Student: What is the target here, and what are we starting from?

Tutor: The target is a phasin domain-containing protein from an unclassified Erythrobacter, and the sequence may be only one domain of it. Phasins are best known as proteins that coat bacterial storage granules. The binder is an antibody Fv, a VH paired with a VL, and residues are counted straight along each chain.

Target: MSALPPDDMRRLRQSAFAARHPIDSMIERWQAIAANSANVAKLAGLKDATSLHHPDAFVAALDQASEWQRELAWQGVEDIEALVQSGMAALDVLHARGQDPQVPAIALWRELDAAQRSVMTMLEAL

Starting design: VH: QVQLQQSGGGLVQPGGSMKIFCAASGFNFSHNGMDWVRQSPEKGLEWVAEIFPAFLGSETYYAESVKGRFTITRDDSKSRMSLQMNSLRAEDTGIYYCSGLVNFPTYWGQGTTVTVSS VL: DIQLTQTPLSLPVSLGDQASISCRSSQSLEDYGFWIRLHWYLQKPGQSPKLLIYKASNKASGVPDRFSGSGSGTDFTLKISSVEAEDLGVYFCSQFYKEWTFGGGTKLEIK

Predicted starting complex, target first:
């Protein structure tokens, strides 16, 4: 099966968006969101949830998106990052206090999954 | 820009009551847990109370030294946290900070002085 | 409860010196391979504490490269490779296990 070896960020790197925002940082932040979501899934006892929002799909969608979609995605990444940070911190506190974090981890994972899907749907809209 | 703006405080007699406030802007308040931390020369930095994010039920936790006397609340529609302090004692004297993120608070308010003295 | 013991309590330095501050906990501050509950703060006179290092080794936004954190389990170290005047103040380690607690502080001051 043939896949082009893409410069998968060519359109993005040449965009007006890239002149205003650190795009390499944005992609790294999405990767970190995915890694933290996998940790939440582990605490929630959820198998296979960690593959749902692969970084390659995000990069491809962002490269093909319009300027306003990229700006909305920038906002969405910031919102998800804040949710991950706050949620993971709260789960750590619950666990440290001897409480089972599984039920709240499921709640957090659902919020993270919904937010990531919303960003991807918006980036892929025509 | 994230800001935690505190208000309230001042002088109160032992046994009295006081309410202090923390108003937040520049981040999603409802997704964040919030804390109160106080500072005194005698005890240094001392955690006081914590309120969890709304999606985790806004559960509250208290240090043993204030349990039953202090009540932490939040109003997510106003992006505001409050600490009601009752039955105040001299040892409650200090600078009270609000802070964001429950595990390693990144954002801190400017501090509100509470002085409990006759 | 977990006790955090900072050493030294006072650290006199000349500008340009390396500084090293230790924080030891009575229990391990790591769990699940990704919880690391040890953080470092700097408080300058008249100011609120400011986060320097989170999860033992991660620099907070805007923190200069001369700051580094290391350690694991029960033993943690904050290092300043070349002390500048703006680094003077009191350094606290903190942890969150059942209750959020702080070390006693280390005052970094000019000799």
């Amino acid at each position: 099966m043939s896949a082009l070896p893409p410069d998968d960020m060519r359109r993005l790197r040449q965009s007006a968006f890239a002149a205003r925002h650190p795009i390499d940082s944005m992609i790294e932040r999405w990767q970190a969101i995915a890694a933290n979501s996998a940790n939440v899934a582990k605490l929630a006892g959820l198998k296979d949830a960690t593959s749902l929002h692969h970084p390659d799909a995000f990069v491809a969608a962002l490269d093909q998106a319009s300027e306003w979609q990229r700006e909305l995605a920038w906002q969405g990444v910031e919102d998800i990052e804040a949710l991950v940070q706050s949620g993971m911190a709260a789960l750590d506190v619950l666990h440290a206090r001897g409480q089972d974090p599984q039920v709240p981890a499921i709640a957090l994972w659902r919020e993270l999954d919904a937010a990531q899907r919303s960003v991807m749907t918006m980036l892929e809209a025509l | 820009q994230v800001q935690l703006q505190q208000s309230g405080g001042g002088l109160v007699q032992p046994g009295g009551s006081m309410k202090i406030f923390c108003a937040a802007s520049g981040f999603n308040f409802s997704h964040n847990g919030m804390d109160w931390v106080r500072q005194s020369p005698e005890k240094g930095l001392e955690w006081v109370a914590e309120i969890f994010p709304a999606f985790l039920g806004s559960e509250t936790y208290y240090a043993e030294s204030v349990k039953g006397r202090f009540t932490i609340t939040r109003d997510d529609s106003k992006s505001r946290m409050s600490l009601q302090m009752n039955s105040l004692r001299a040892e409650d004297t200090g600078i009270y900070y609000c802070s964001g993120l429950v595990n390693f608070p990144t954002y801190w308010g400017q501090g509100t002085t509470v002085t409990v003295s006759s | 409860d977990i006790q955090l013991t900072q050493t030294p309590l006072s650290l006199p330095v000349s500008l340009g010196d390396q500084a090293s501050i230790s924080c030891r906990s009575s229990q391990s501050l790591e769990d699940y391979g990704f919880w690391i509950r040890l953080h470092w703060y700097l408080q300058k006179p008249g100011q609120s504490p400011k986060l320097l290092i989170y999860k033992a080794s991660n620099k907070a936004s805007g923190v200069p490269d001369r700051f580094s954190g290391s350690g694991s389990g029960t033993d943690f170290t904050l290092k300043i490779s070349s002390v500048e005047a703006e680094d003077l103040g009191v350094y606290f380690c903190s942890q969150f296990y059942k209750e959020w607690t702080f070390g006693g502080g280390t005052k970094l001051e000019i000799k």

Student: How does the starting design sit on the target?

Tutor: The model doesn't settle on a placement, so no contact of the starting design can be trusted. Nobody has measured binding here: the structures, and the effects of every swap, are a structure prediction model's output.

Student: Take Tyr97 in CDR-L3 of the VL. If Y97K were the only difference from the starting design, would binding remain the same?

Tutor: No, it would decrease, by prediction. The swap trades an aromatic ring for a flexible, positively charged chain. With no reliable placement before or after, the contacts can't say why this hurts. The starting design remains the current lead.

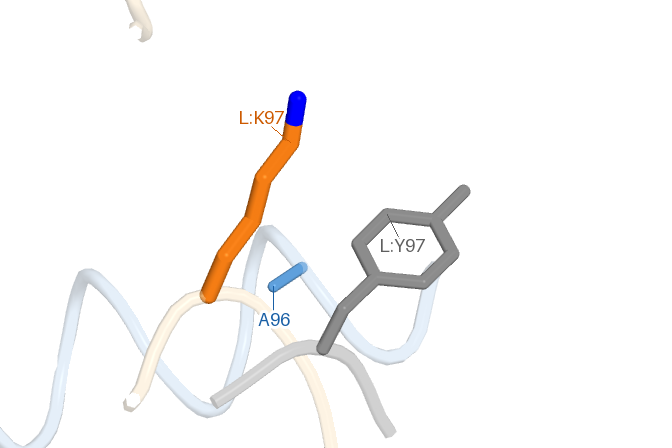
VL Y97K near target Ala96, with the old side chain in gray, the new one in orange and the target in blue. The close-ups each come from a single predicted structure, whose polar contacts are dashed; only those that persist from model to model count as bonds in the text.

Student: Now VH Val102, in CDR-H3. Is V102I expected to increase the affinity of the binder for the target?

Tutor: No; no change is expected. Isoleucine is valine with one more carbon, still greasy and only slightly larger, so a small effect is plausible. Neither version has a dependable placement to check that against. The swap isn't carried forward.

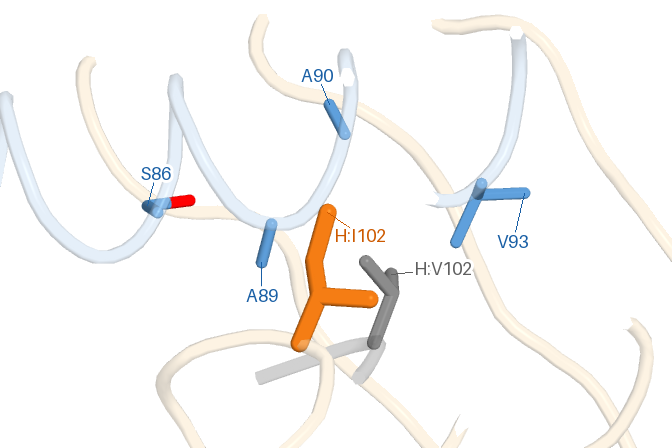
VH V102I, drawn with target residues Ser86, Ala89, Ala90 and Val93.

Student: The next variant has three swaps: VH N32D in CDR-H1, VL D31R in CDR-L1 and VL Y97G in CDR-L3. How would you rate it for affinity?

Tutor: Negative, most likely, as a prediction. One swap adds a negative charge, one turns a negative charge positive, and one removes a whole side chain. They came together, so none can be singled out, and there is still no trustworthy placement to read. The current lead is unchanged.

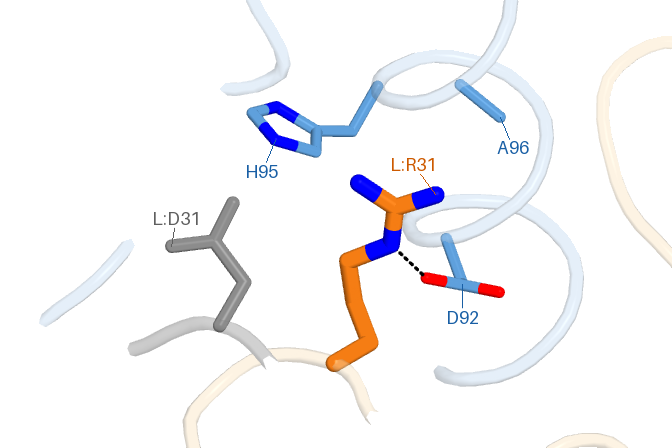
VL D31R, drawn with target residues Asp92, His95 and Ala96.

Student: What about three swaps in the VH: E50V and F52V in CDR-H2, with L101T in CDR-H3? Would binding remain the same?

Tutor: No, it is predicted to decrease. The variant gives up a negative charge at 50, an aromatic ring at 52 and a greasy chain at 101. Any of these could matter, but the result belongs to the group, and the model offers no firm contacts to divide it. The starting design stays in front.

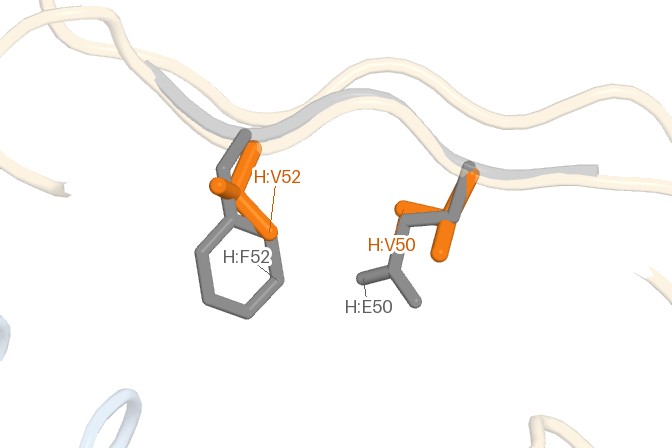
VH E50V and F52V, with no target residue close enough to be drawn.

Student: Phe96 sits in CDR-L3 of the VL, next to Tyr97. Is F96M expected to increase the affinity?

Tutor: No; a decrease is expected. Methionine is still greasy and fairly large, but it is flexible and has no ring. Losing the flat, rigid ring may be the cost, though that is an inference: no target contact can be assigned to either side chain. Phe96 is kept.

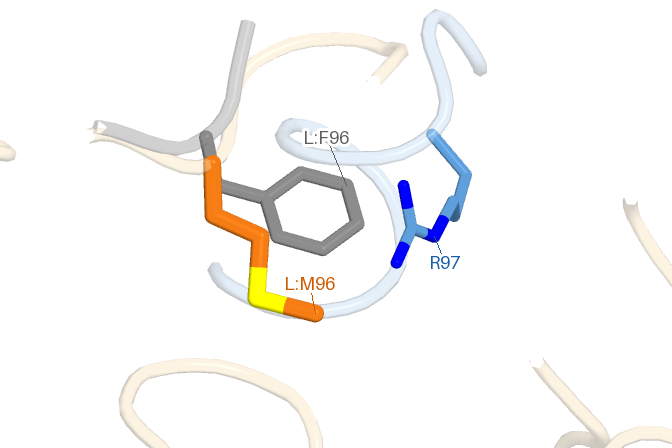
VL F96M, drawn with target residue Arg97.

Student: Back to VL Tyr97, this time with a greasy replacement, Y97L. Positive, negative or null for affinity?

Tutor: Negative, most likely, by the model's estimate. Leucine keeps some bulk but loses both the ring and the hydroxyl. Lysine at this position, on this same background, also came out worse, so the starting design seems to prefer tyrosine there. What Tyr97 does for it can't be seen without a settled placement. The current lead holds.

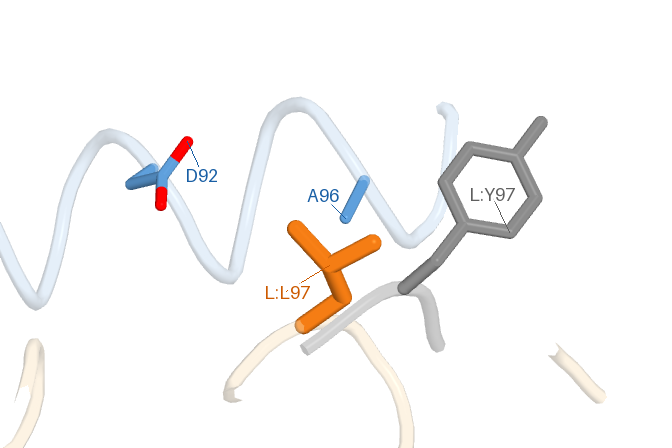
VL Y97L, drawn with target residues Asp92 and Ala96.

Student: Another set of three: VH T106Q in CDR-H3, VL W35Y in CDR-L1 and VL F96L in CDR-L3. Would binding remain the same?

Tutor: No, the prediction is a decrease. Position 106 gets a longer polar chain, 35 a smaller ring, and 96 loses its ring. F96M also lost the ring and was worse by itself, so F96L may contribute, but this variant doesn't isolate it. The contacts can't settle the matter, and none of the three is kept.

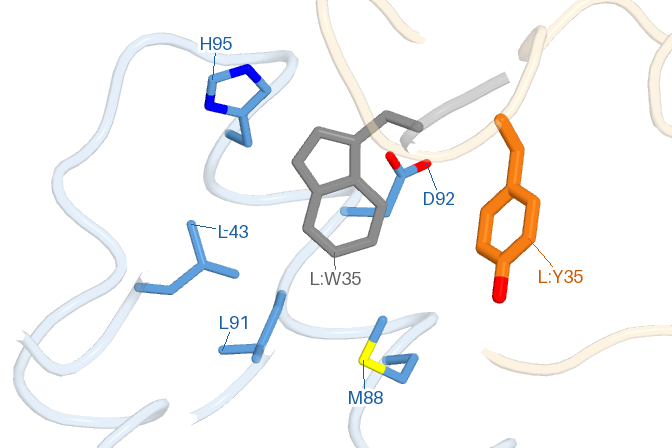
VL W35Y, drawn with target residues Leu43, Met88, Leu91, Asp92 and His95.

Student: Next, VH L56R in CDR-H2, VH F104L in CDR-H3 and VL Y97R in CDR-L3. Is this expected to increase the affinity?

Tutor: No; a decrease is expected. Two positive charges arrive and two aromatic rings go. Tyr97 has now been replaced by Lys, Leu, Gly and Arg on this background, each time with a worse prediction, although Gly and Arg came with other swaps. Again, no reliable contact explains the drop. The starting design is still the current lead.

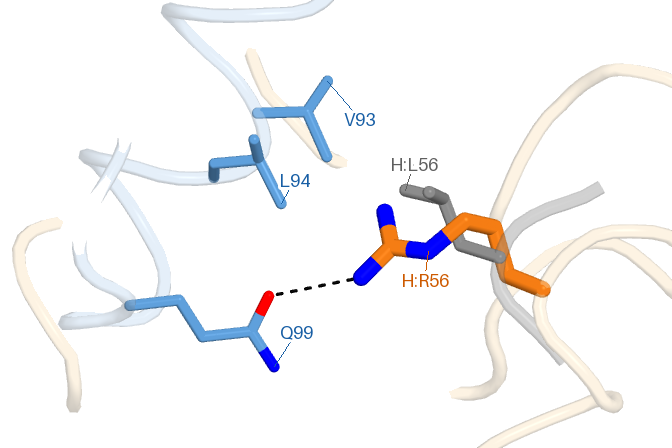
VH L56R, drawn with target residues Val93, Leu94 and Gln99.

Student: How would you rate VH S30R in CDR-H1, VH N103R in CDR-H3 and VL A56V in CDR-L2, made together?

Tutor: Positive, most likely, and the predicted gain is large. The contacts become readable: VH Arg30 comes lightly against the target's Glu111, and VH Arg103 lightly against Gln85. VL Val56 has no lasting contact with the target. Opposite charges at Arg30 and Glu111 may help, but the three swaps share the credit. All three are carried forward in the new current lead.

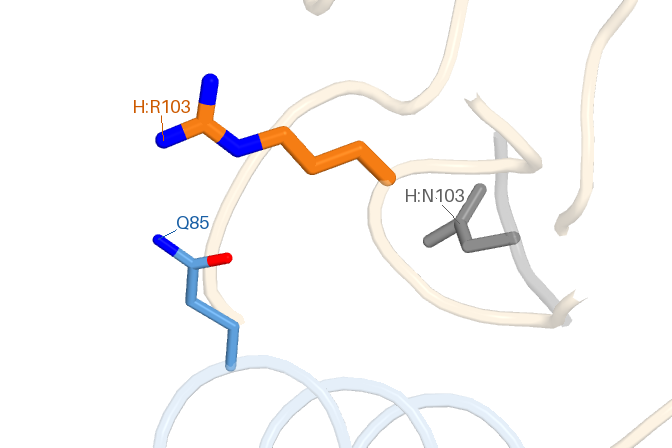
VH N103R, drawn with target residue Gln85.

Student: On that lead, VL Glu99 in CDR-L3 has no steady contact with the target. If E99Y were the only difference, would binding remain the same?

Tutor: No, it would increase, according to the prediction. Tyr99 now rests against the target's Arg97, where Glu99 held nothing steadily. A likely reason is that the large ring gives Arg97's long side chain more surface to lie against. There is a price: VH Phe52 loses its contacts with Ala90 and Val93. The swap is kept, and this becomes the current lead.

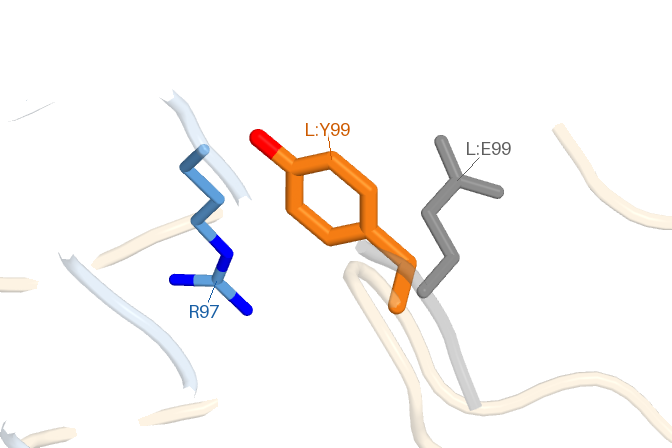
VL E99Y, drawn with target residue Arg97.

Student: VH Asn32, in CDR-H1, only grazes the target's Ser86. Is N32H expected to increase the affinity?

Tutor: Yes, an increase is expected. His32 lies against Ala82 and hydrogen-bonds to Ser86, so a marginal contact becomes two firmer ones. Histidine's ring is both flat and polar, which probably suits a small greasy residue beside a hydroxyl. N32H joins the current lead.

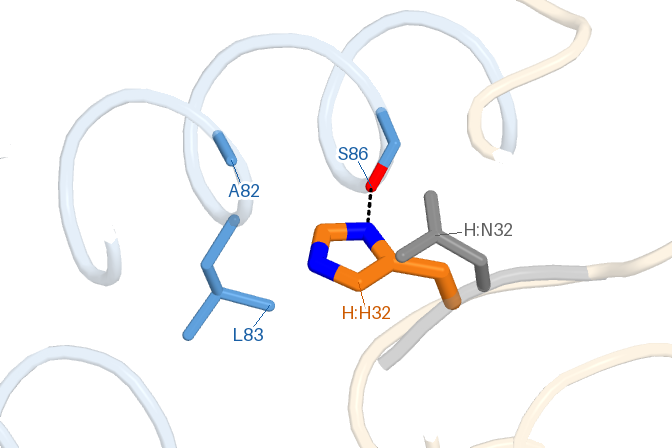
VH N32H, drawn with target residues Ala82, Leu83 and Ser86.

Student: Three more together: VH L101K in CDR-H3, VL G33P in CDR-L1 and VL K55D in CDR-L2. Positive, negative or null?

Tutor: Null, most likely, as predicted. VH Lys101 picks up a slight contact with Ser86, but VL Pro33 loses Gly33's slight contact with Asp92, and VL Asp55 loses Lys55's with Gln85. Elsewhere, VH Phe52 gains Ala90 and VH Val102 gains Ala82, while VH His32 loses its hydrogen bond to Ser86. Gains and losses may roughly cancel. The current lead stays as it was.

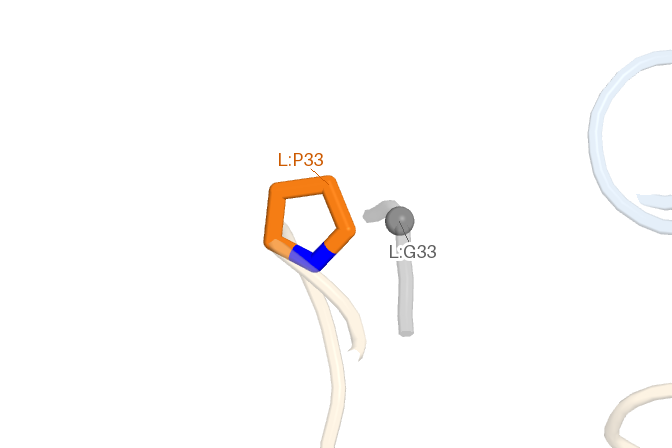
VL G33P, with no target residue close enough to be drawn.

Student: VH Leu56, in CDR-H2, lies against the target's Pro104. If L56F were the only difference, would binding remain the same?

Tutor: Yes, it is predicted to remain about the same. Phe56 keeps Pro104 and adds Ala90, Leu91 and Leu108, as a larger greasy side chain can. But VH Arg103 loses its contact with Ala89, which may offset the gain. More contacts on a list don't guarantee a better prediction. Leu56 stays.

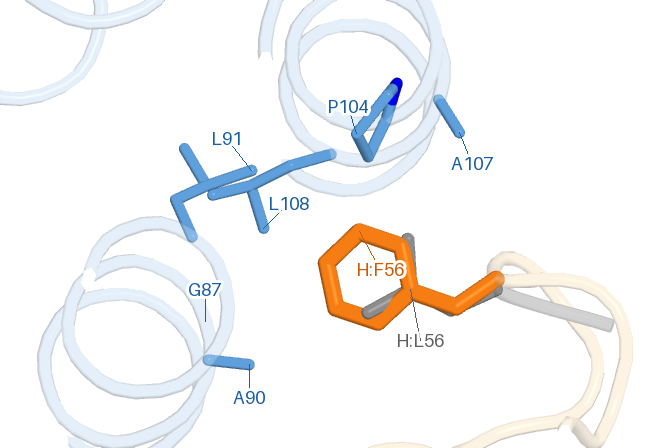
VH L56F, drawn with target residues Gly87, Ala90, Leu91, Pro104, Ala107 and Leu108.

Student: VH Phe52 is also in CDR-H2, against Leu94. Is F52L expected to increase the affinity?

Tutor: No; no change is expected. Leu52 still packs against Leu94, one greasy side chain on another, so the ring doesn't seem essential here. The current lead keeps Phe52.

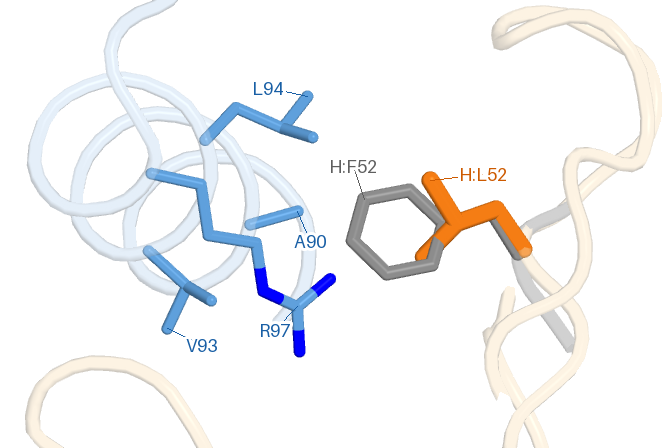
VH F52L, drawn with target residues Ala90, Val93, Leu94 and Arg97.

Student: Let's revisit VL Y97K, now on the current lead, where Tyr97 sits against Ala96. How would you rate it?

Tutor: Null, most likely, whereas the same swap on the starting design was predicted to be worse. Lys97 swaps the firm contact with Ala96 for light ones with Asp92, Val93 and Ala96. VL Tyr32 gains His95, and VH Arg103 loses Ala89. A positive chain near Asp92 may partly make up for the lost ring. Tyr97 is retained.

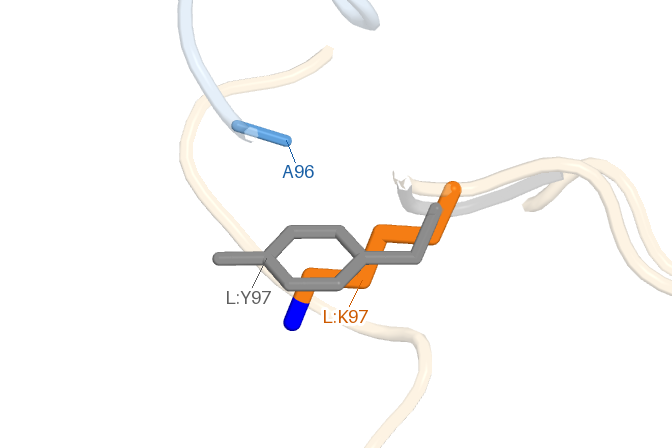
VL Y97K on the current lead, drawn with target residue Ala96.

Student: And VL Y99G, which strips the side chain from Tyr99? Would binding remain the same?

Tutor: No, it would decrease, by prediction. Gly99 has nothing to lay against Arg97, and the whole placement shifts. VH Phe52 regains Ala90 and Val93, but VH Arg103 loses Ala89, and VL Tyr97 and Lys98 both lose Ala96. Glu99 also lacked the Arg97 contact and was predicted to be weaker than Tyr99, so the two results agree. The current lead is untouched.

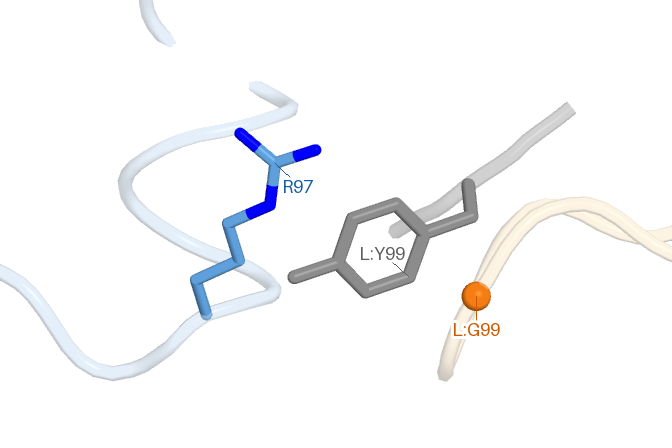
VL Y99G, drawn with target residue Arg97.

Student: So which design comes out best overall?

Tutor: The one carrying VH S30R, N32H and N103R with VL A56V and E99Y. It is predicted to be far better than the starting design, and its placement is now confident.

Final design: VH: QVQLQQSGGGLVQPGGSMKIFCAASGFNFRHHGMDWVRQSPEKGLEWVAEIFPAFLGSETYYAESVKGRFTITRDDSKSRMSLQMNSLRAEDTGIYYCSGLVRFPTYWGQGTTVTVSS VL: DIQLTQTPLSLPVSLGDQASISCRSSQSLEDYGFWIRLHWYLQKPGQSPKLLIYKVSNKASGVPDRFSGSGSGTDFTLKISSVEAEDLGVYFCSQFYKYWTFGGGTKLEIK

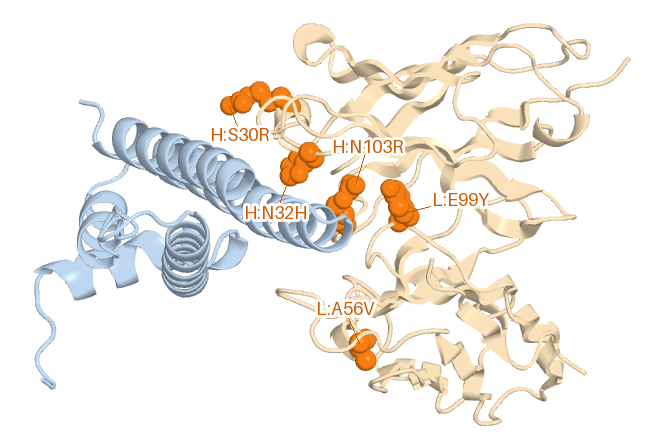
The whole final complex, target in pale blue and binder in pale orange, with the side chains that differ from the start as orange spheres.

Student: What does this target want from a binder?

Tutor: Its site is mostly helix, with small and greasy residues broken up by a few charges. For the greasy part, the predictions favor greasy side chains in CDR-H2: VH Phe52 on Leu94, Phe55 on Leu83, Ala107 and Leu108, and Leu56 on Pro104. Leu at 52 and Phe at 56 are tolerated equally well.

The charges call for partners. VH Arg30 forms a salt bridge with Glu111, VH Glu50 with Arg97, and VL Arg37 with Asp92. Arg30 was only tested alongside VH Arg103 and VL Val56, Glu50 was only removed within a group, and Arg37 was never changed, so their separate worth is unproven.

The clearest single lessons are VL 99 and VH 32. At VL 99, the predictions favor an aromatic ring against Arg97; avoid Glu or Gly. At VH 32, they favor His over Asn, for Ala82 and Ser86. Keep VL Phe96 too, since Met alone was predicted to be worse, though its role isn't visible. VL Tyr97 is a softer preference: Lys cost the starting design but not the improved one.

Whether any of these designs really binds is unknown.